# Mutating a nanobody against a lipocalin-like protein

The target, a lipocalin-like domain-containing protein from Flavobacteriia: MRNLILLLILISVTACSNNSKEMVNAMEGYWNIETVTLPDGSEREFPFSNHMDHFEIEGYNGVKNRVSPTYDGGFINYGSPVSFTWEVVDQDVVLTFKDGDSRYQQTLKKCNGSTLILLHDNGTEYIYKAHENAQE

The starting binder, a nanobody of 119 residues: ELQLVESGGGLVQAGGSLTVSCAASGDMFDILDMGWSRQAPGKERELVAEINFFDKPNYADTVKGRFTISRDNAKNTLYLQMNSLKPEDTAMYYCAALVEDPPYPLEHWGQGTQVTVSG

The two are predicted to dock like this:
């Protein structure tokens, strides 16, 4: 009984750490921005499906690439990659991007296999949809 | 600074054809993607066709095989050739461009051109 309780407590703590890491690892892949919500709560359409962000995750490091589909079913980068790191701050998953000499932060609000939500430090929210493989 | 001006809309009979054009001017240096969206009265705006900076097109299922997007870089003009038009294609057609604007690209819209398909 006591060992099961201690195991449940350890599982809970591990699950909280694993939930953040699992959520960040789920960022791996290709994403289309669908909606941009401005700090005043108004929304803008983001109509283009040929613009995607590709996230690569390795441990506490990541890279964001801007990509577009090619005719052969692959992808091609068309912007400079942006490196980032992530950490948990007050139970928020916070990403720190390095773009040349500039830095900015985003909070990972949600990431599952279909939806990614990033809150930019200026209050703008970006809602992404997972891109299906172009080779379907 | 970037300006998009649509033209070529009008009235056409069902089964007919029409080409709409979008002239781009101003600061076009950082244009990534261009495309056409449409909005019928009482409906949400929907993407019709887009073309990336590698000239790869993408089409909504409702227009595949009937519409062709293209551009003429010498004239800075985007085209949408619309064939086999149906009454349900009646809408305001908007040109859009996606422009590099760190940290995220920014969409620009034209004023629209009306296409009306009778029959």
């Amino acid at each position: 009984m006591r060992n099961l309780i201690l195991l449940l407590i350890l599982i809970s703590v591990t699950a909280c750490s694993n939930n953040s890491k699992e959520m960040v690892n789920a960022m791996e892949g290709y994403w289309n921005i669908e909606t941009v919500t401005l700090p005043d709560g108004s929304e803008r359409e983001f109509p283009f499906s040929n613009h995607m962000d590709h996230f690569e995750i390795e441990g506490y490091n990541g890279v964001k690439n801007r990509v577009s589909p090619t005719y052969d079913g692959g992808f091609i980068n068309y912007g400079s990659p942006v490196s980032f790191t992530w950490e948990v701050v007050d139970q928020d998953v916070v990403l720190t991007f390095k773009d040349g000499d500039s830095r900015y932060q985003q909070t990972l609000k949600k990431c599952n296999g279909s939806t990614l939500i990033l809150l930019h430090d200026n209050g703008t929210e970006y809602i992404y949809k997972a891109h299906e493989n172009a080779q379907e | 600074e970037l300006q998009l001006v649509e033209s070529g809309g009008g009235l056409v009979q069902a089964g007919g054809s029409l080409t709409v054009s979008c002239a781009a001017s101003g600061d076009m240096f950082d244009i990534l993607d261009m495309g056409w969206s449409r909005q019928a009265p009482g409906k949400e705006r929907e993407l019709v066709a887009e073309i990336n900076f590698f000239d790869k097109p993408n089409y909504a299922d409702t227009v595949k095989g009937r519409f062709t997007i293209s551009r003429d870089n010498a004239k800075n003009t985007l085209y949408l050739q619309m064939n086999s038009l149906k009454p349900e294609d009646t809408a305001m057609y908007y040109c859009a461009a996606l422009v590099e604007d760190p940290p995220y690209p920014l969409e620009h819209w034209g004023q629209g051109t009306q296409v009306t398909v009778s029959g």

Numbering runs sequentially along each chain, without an antibody scheme. The target site includes a loop running from F46 to H51, a patch around R66, I76 and Y78, and a strand surface bearing I33, Y126 and Y128. All structures and binding outcomes here are computed predictions, and none has been measured.

## Step 1: M34D + L106A

Is the predicted effect of M34D + L106A on affinity positive, negative, or null?

Result: Strongly negative, so the starting design remains the current lead. M34 in CDR1 only grazes target F48, as L106 in CDR3 does target R44. The variant cannot be placed reliably on the target. Such faint contacts do not explain the loss, and neither mutation can be singled out.

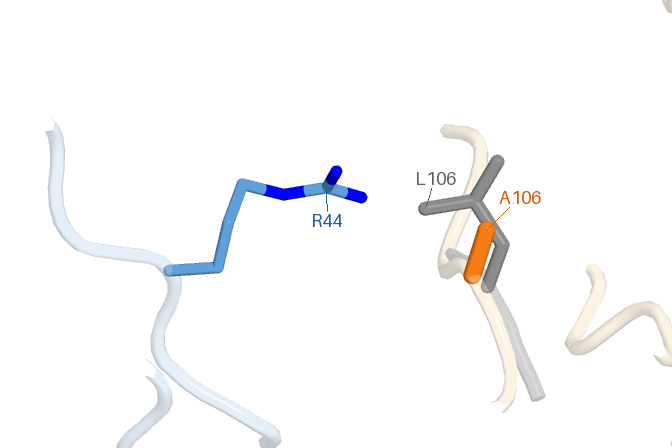
L106A beside target R44, with the old side chain in gray, the new one in orange and the target in blue. Dashes in these pictures mark polar contacts in a single prediction; the text goes by what most predictions agree on, which may be fewer bonds.

## Step 2: Y104E

True or false: Y104E is predicted to make the nanobody a weaker binder.

Result: False; predicted binding becomes much stronger, and this variant is now the current lead. The CDR3 tyrosine lies against target I33, Y126 and Y128 and hydrogen-bonds to target Q106. Glutamate still touches target I33 and Y126, but hydrogen-bonds to target H51 and Y128 and forms a salt bridge with target K64. These partners probably suit a carboxylate well enough to outweigh repulsion from nearby target D53.

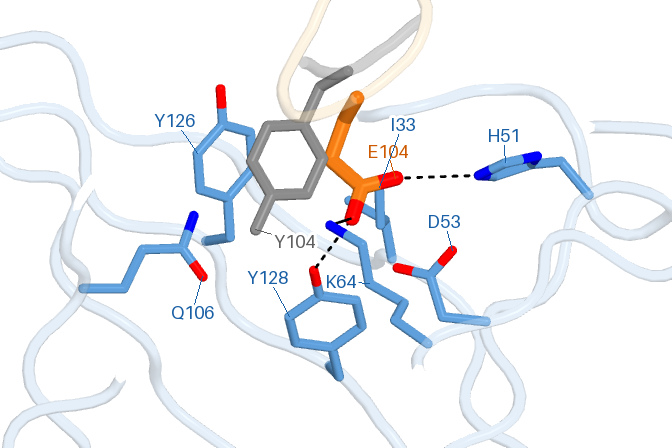
Y104E among target I33, H51, D53, K64, Q106, Y126 and Y128.

## Step 3: E100W + E107K

After E100W + E107K, does the nanobody bind more or less avidly?

Result: Far less avidly, the prediction suggests. In the current lead, these CDR3 glutamates form salt bridges, E100 with target R66 and E107 with target R44. The variant has no dependable pose. Removing one negative charge and reversing the other plausibly spoils the match with the arginines, though each mutation's share is unknown.

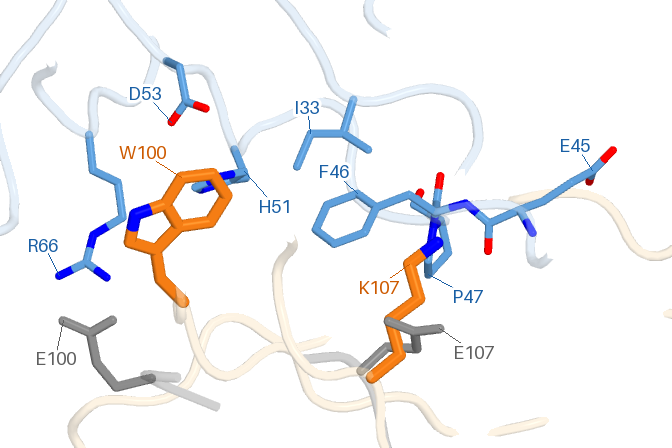
E100W + E107K overlaid on the earlier pose, near target F46, P47, H51 and R66.

## Step 4: F54W

So if I introduce F54W, does binding go down?

Result: Yes, predicted binding drops sharply. F54 in CDR2 rests against target I76 and Y78, whereas tryptophan yields no convincing complex. The larger ring system may not fit this patch.

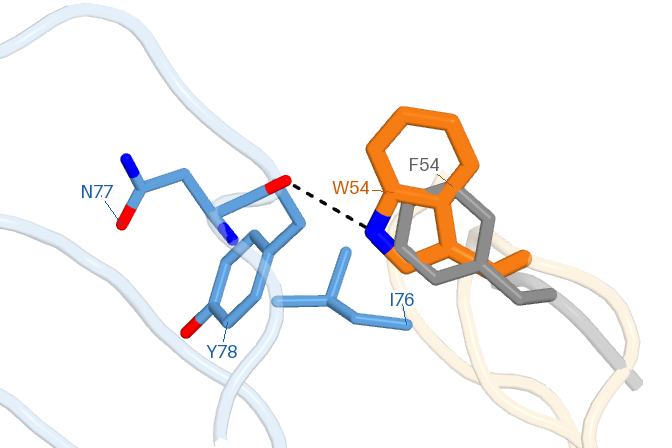
F54W beside target I76, N77 and Y78.

## Step 5: A97K

Is my colleague right that the A97K variant binds more poorly than the current lead?

Result: Yes, it is predicted to bind far more poorly. A97 in CDR3 merely brushes target F48, and with lysine the binder's placement becomes uncertain. That contact explains little, but a long, charged side chain might disrupt the base of CDR3.

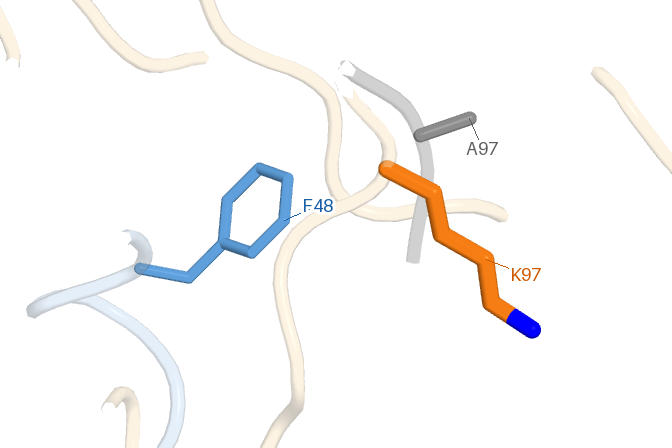
A97K overlaid on the earlier pose, with target F48.

## Step 6: L32V

Is the effect of L32V on computed affinity positive, negative, or null?

Result: Positive, and L32V joins Y104E in the current lead. Leucine at this CDR1 position touches target R66 and Y78, while valine keeps only the latter. Binder D33 gains a hydrogen bond to target N50 and binder L47 meets target P47, although binder F54 leaves target Y78. The shorter side chain may let the binder settle better against the target loop.

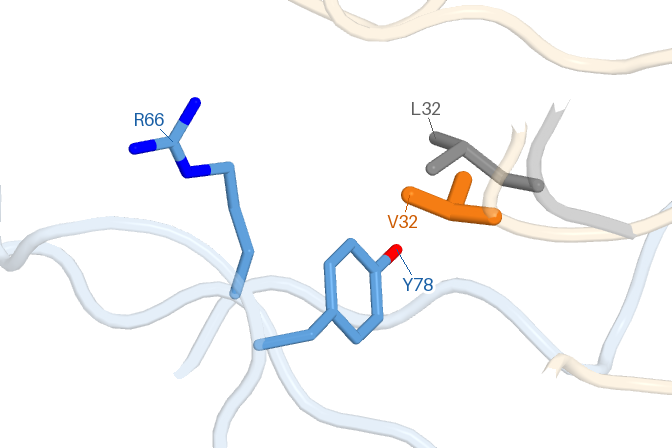
L32V with target R66 and Y78.

## Step 7: P105L

True or false: P105L weakens binding to the target.

Result: True, modelled binding becomes much weaker. P105 sits against target H51, and the leucine variant finds no trustworthy arrangement. Proline restricts the backbone, so it may hold CDR3 in a shape that presents neighbouring E104 to the target.

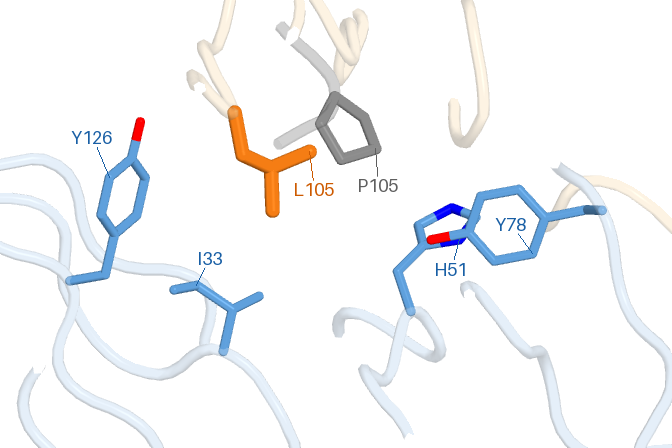
P105L among target I33, H51, Y78 and Y126.

## Step 8: E104Y

After E104Y, does the nanobody hold the target more or less avidly?

Result: Less avidly, by prediction, so glutamate stays. The restored tyrosine touches target I33 and Y126 and hydrogen-bonds to target Q106 and Y128, but lacks the bond to target H51 and the salt bridge with target K64. Binder P103 also loses target H120 and Y126. This reversal supports the idea that a carboxylate suits the spot better than an aromatic ring.

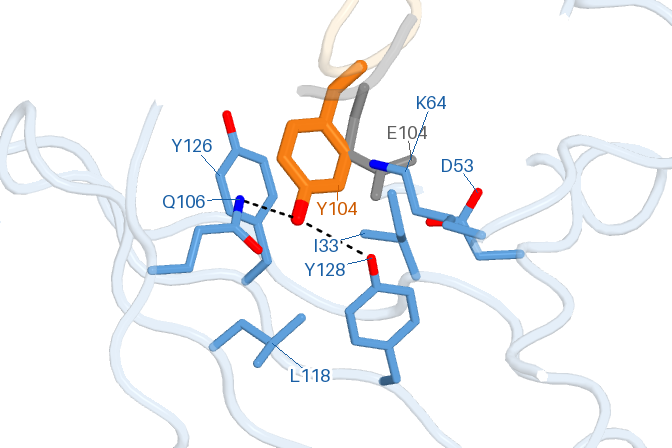
E104Y among target I33, D53, K64, Q106, Y126 and Y128.

## Step 9: P57T + E100D

So if I introduce P57T + E100D, does binding go down?

Result: No, predicted binding goes up, and both mutations enter the current lead. P57 in CDR2 touches target Y71, while threonine has no lasting contact. D100 keeps glutamate's contacts with target R66 and Y78, including the salt bridge to the arginine. Binder N58 shifts its hydrogen bond from target S49 to N50, which the backbone of binder K56 also engages, and binder E107 loses its bridge to target R44. Better bonding to the loop may explain the gain, but neither mutation can be credited alone.

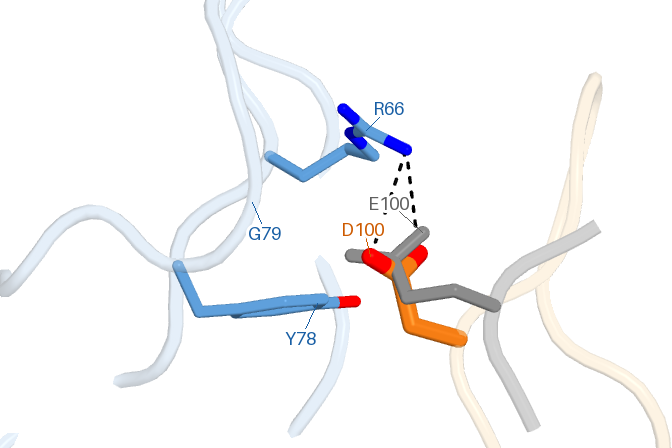
E100D beside target R66, Y78 and G79.

## Step 10: N52E

My colleague thinks the N52E variant binds more poorly than the current lead. Do you agree?

Result: Yes, the prediction sides with your colleague. N52 in CDR2 hydrogen-bonds to target S68 and the backbone of target P69. Glutamate stays against target N50 but loses those bonds, perhaps because it is longer and lacks the amide's hydrogen-bond donor. New bonds from binder T57 to target Y71 apparently do not compensate.

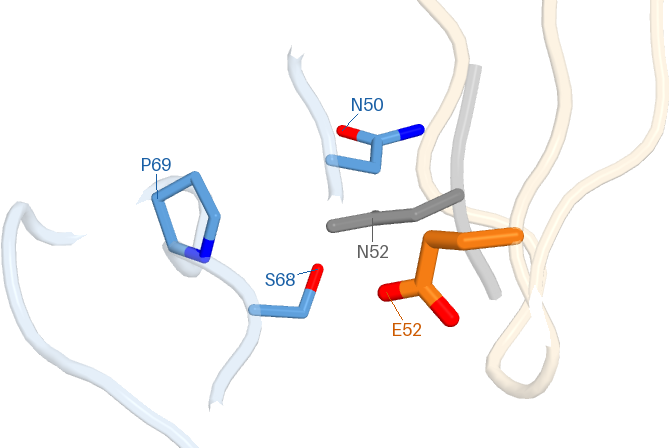
N52E with target N50, S68 and P69.

## Step 11: L98V

Is the expected effect of L98V on affinity positive, negative, or null?

Result: Negative. L98 in CDR3 lies against target F46 and F48, whereas valine touches target F48 and H51, seemingly too short to span the phenylalanines. Binder E104 also loses its hydrogen bond to target H51, and binder P103 leaves target Y126, so the cost may spread along CDR3.

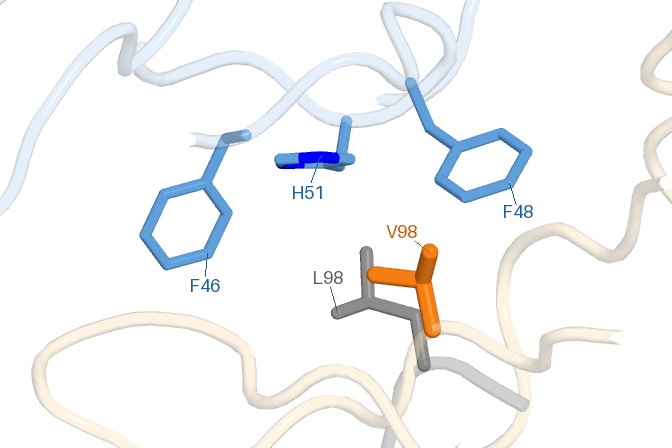
L98V with target F46, F48 and H51.

## Step 12: E50Y

True or false: E50Y makes the nanobody a weaker binder.

Result: True, it is predicted to be far weaker. E50 in CDR2 nestles against target F48, S49 and N50, hydrogen-bonding to the serine's side chain and the backbone of target S49 and N50. The variant binds in a different pose, with tyrosine against target Y78 and bonded to the backbone of target G79. The glutamate probably anchors the binder to the loop.

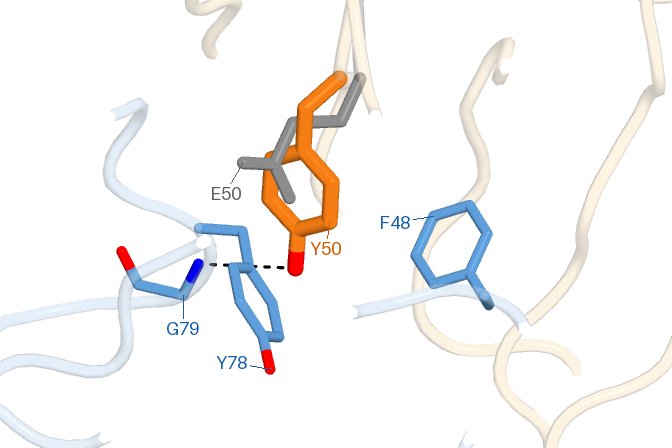
E50Y with target F48, Y78 and G79, the earlier binder overlaid on the variant's pose.

## Step 13: D33A + P105L

After D33A + P105L, is the target bound more or less avidly?

Result: Much less avidly in the model, which offers no reliable pose. The mutations remove the CDR1 aspartate that hydrogen-bonds to target N50 and the proline that meets target H51. Because P105L is very damaging alone, this step says little about D33A.

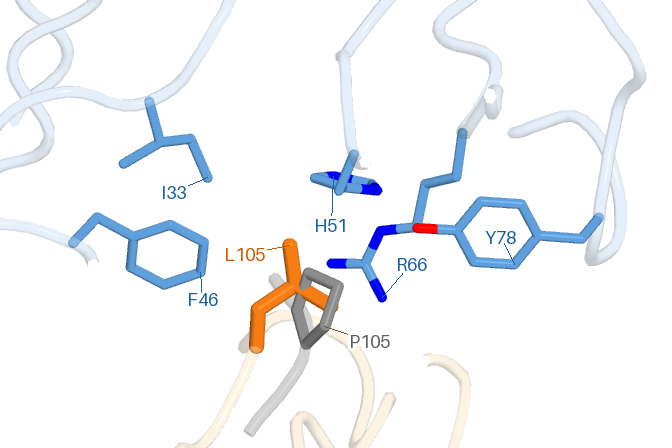
P105L among target I33, F46, H51, R66 and Y78.

## Step 14: E107V

So if I introduce E107V, does binding fall?

Result: Yes, computed binding falls. In the current lead E107 touches target F48, and valine extends this to target F46 and P47. However, binder E104 loses its hydrogen bond to target H51 and binder P103 loses target Y126, as with L98V. The added hydrophobic contact may come at the expense of CDR3's fit elsewhere.

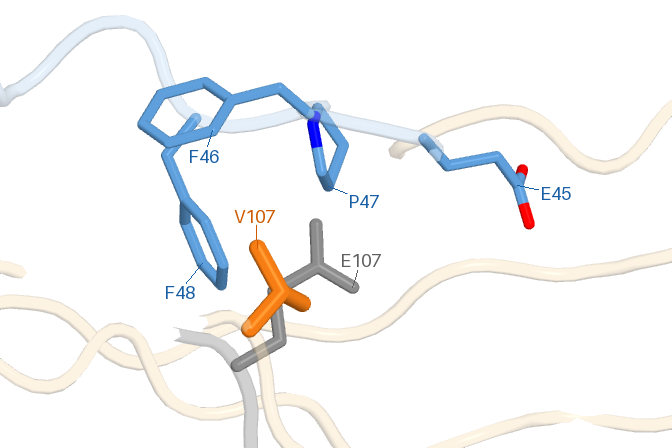
E107V beside target E45, F46, P47 and F48.

## Step 15: D33N + F54Y

Is it true, as my colleague thinks, that D33N + F54Y binds more poorly than the current lead?

Result: Yes, its predicted binding is far poorer. Unlike aspartate, N33 makes no persistent contact, giving up the hydrogen bond to target N50. Y54 keeps target I76 but loses target T70, and binder E50 loses its bond to the side chain of target S49. Either the lost charge or the added hydroxyl could be responsible.

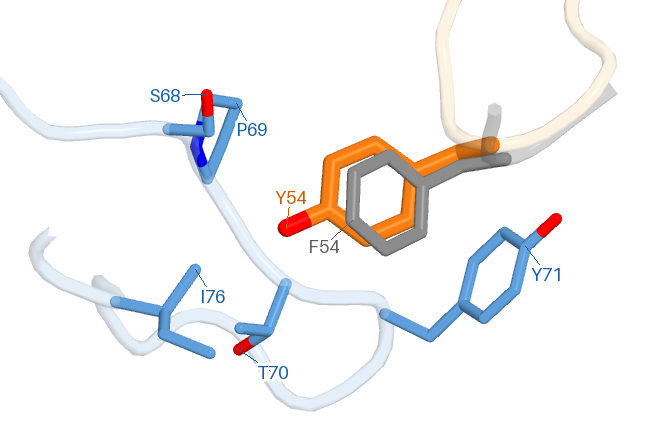
F54Y with target S68, P69, T70, Y71 and I76, the earlier binder overlaid on the variant's pose.

## Step 16: E50S + L98F

Is the predicted effect of E50S + L98F on affinity positive, negative, or null?

Result: Strongly negative. The pose changes, and both positions leave the target loop around F48 for target Y78, with serine also bonding to the backbone of target N77. The resemblance to E50Y suggests a lost glutamate anchor, though the bulkier F98 may contribute.

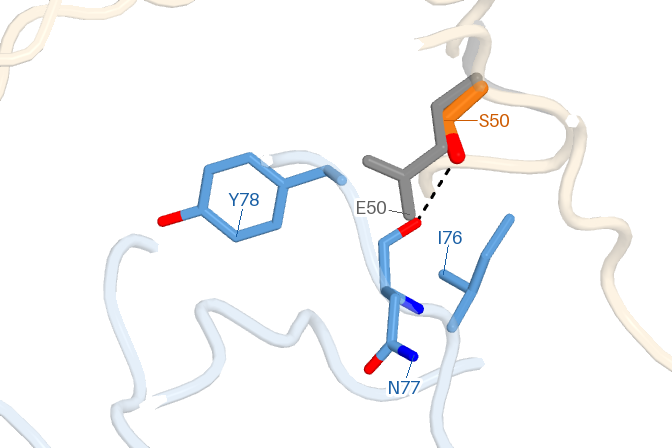
E50S with target I76, N77 and Y78, the earlier binder overlaid on the variant's pose.

## What this target wants from a binder

The best design carries L32V + P57T + E100D + Y104E and is predicted to bind far better than the start, with a confidently modelled interface.

Its sequence: ELQLVESGGGLVQAGGSLTVSCAASGDMFDIVDMGWSRQAPGKERELVAEINFFDKTNYADTVKGRFTISRDNAKNTLYLQMNSLKPEDTAMYYCAALVDDPPEPLEHWGQGTQVTVSG

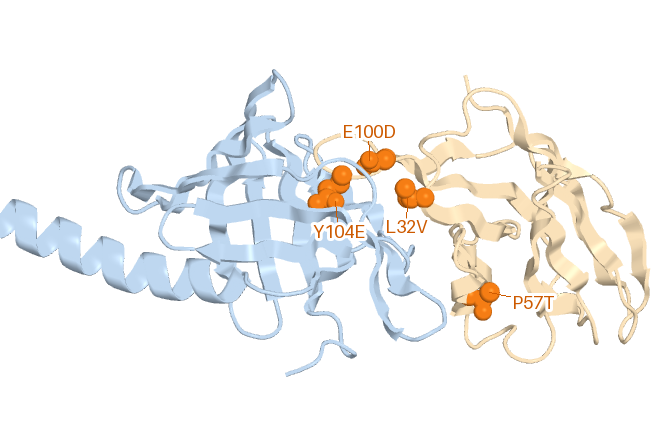
The whole final complex, with the target in pale blue, the binder in pale orange and the mutated side chains as orange spheres.

The predictions favor a polar grip on target S49 and N50, centred on binder E50 and supported by D33, N58 and the K56 backbone. Alongside it, binder position 52 prefers asparagine to glutamate for bonding to target S68 and P69.

They also favor acidic side chains in CDR3. Glutamate at binder position 104, bonded to target H51 and Y128, gives the clearest gain, and an acid at 100 pairs with target R66. Aspartate there is tested only together with T57.

Hydrophobic positions appear sensitive to size. The preferred binder residues are valine at 32 against target Y78, phenylalanine at 54 against target T70 and I76, leucine at 98 across target F46 and F48, and proline at 105 against target H51.

The predictions argue against replacing binder E50 or P105, enlarging F54, shortening L98 or putting lysine at 97. They also disfavor local gains that cost the bond from binder E104 to target H51 and the contact from binder P103 to target Y126.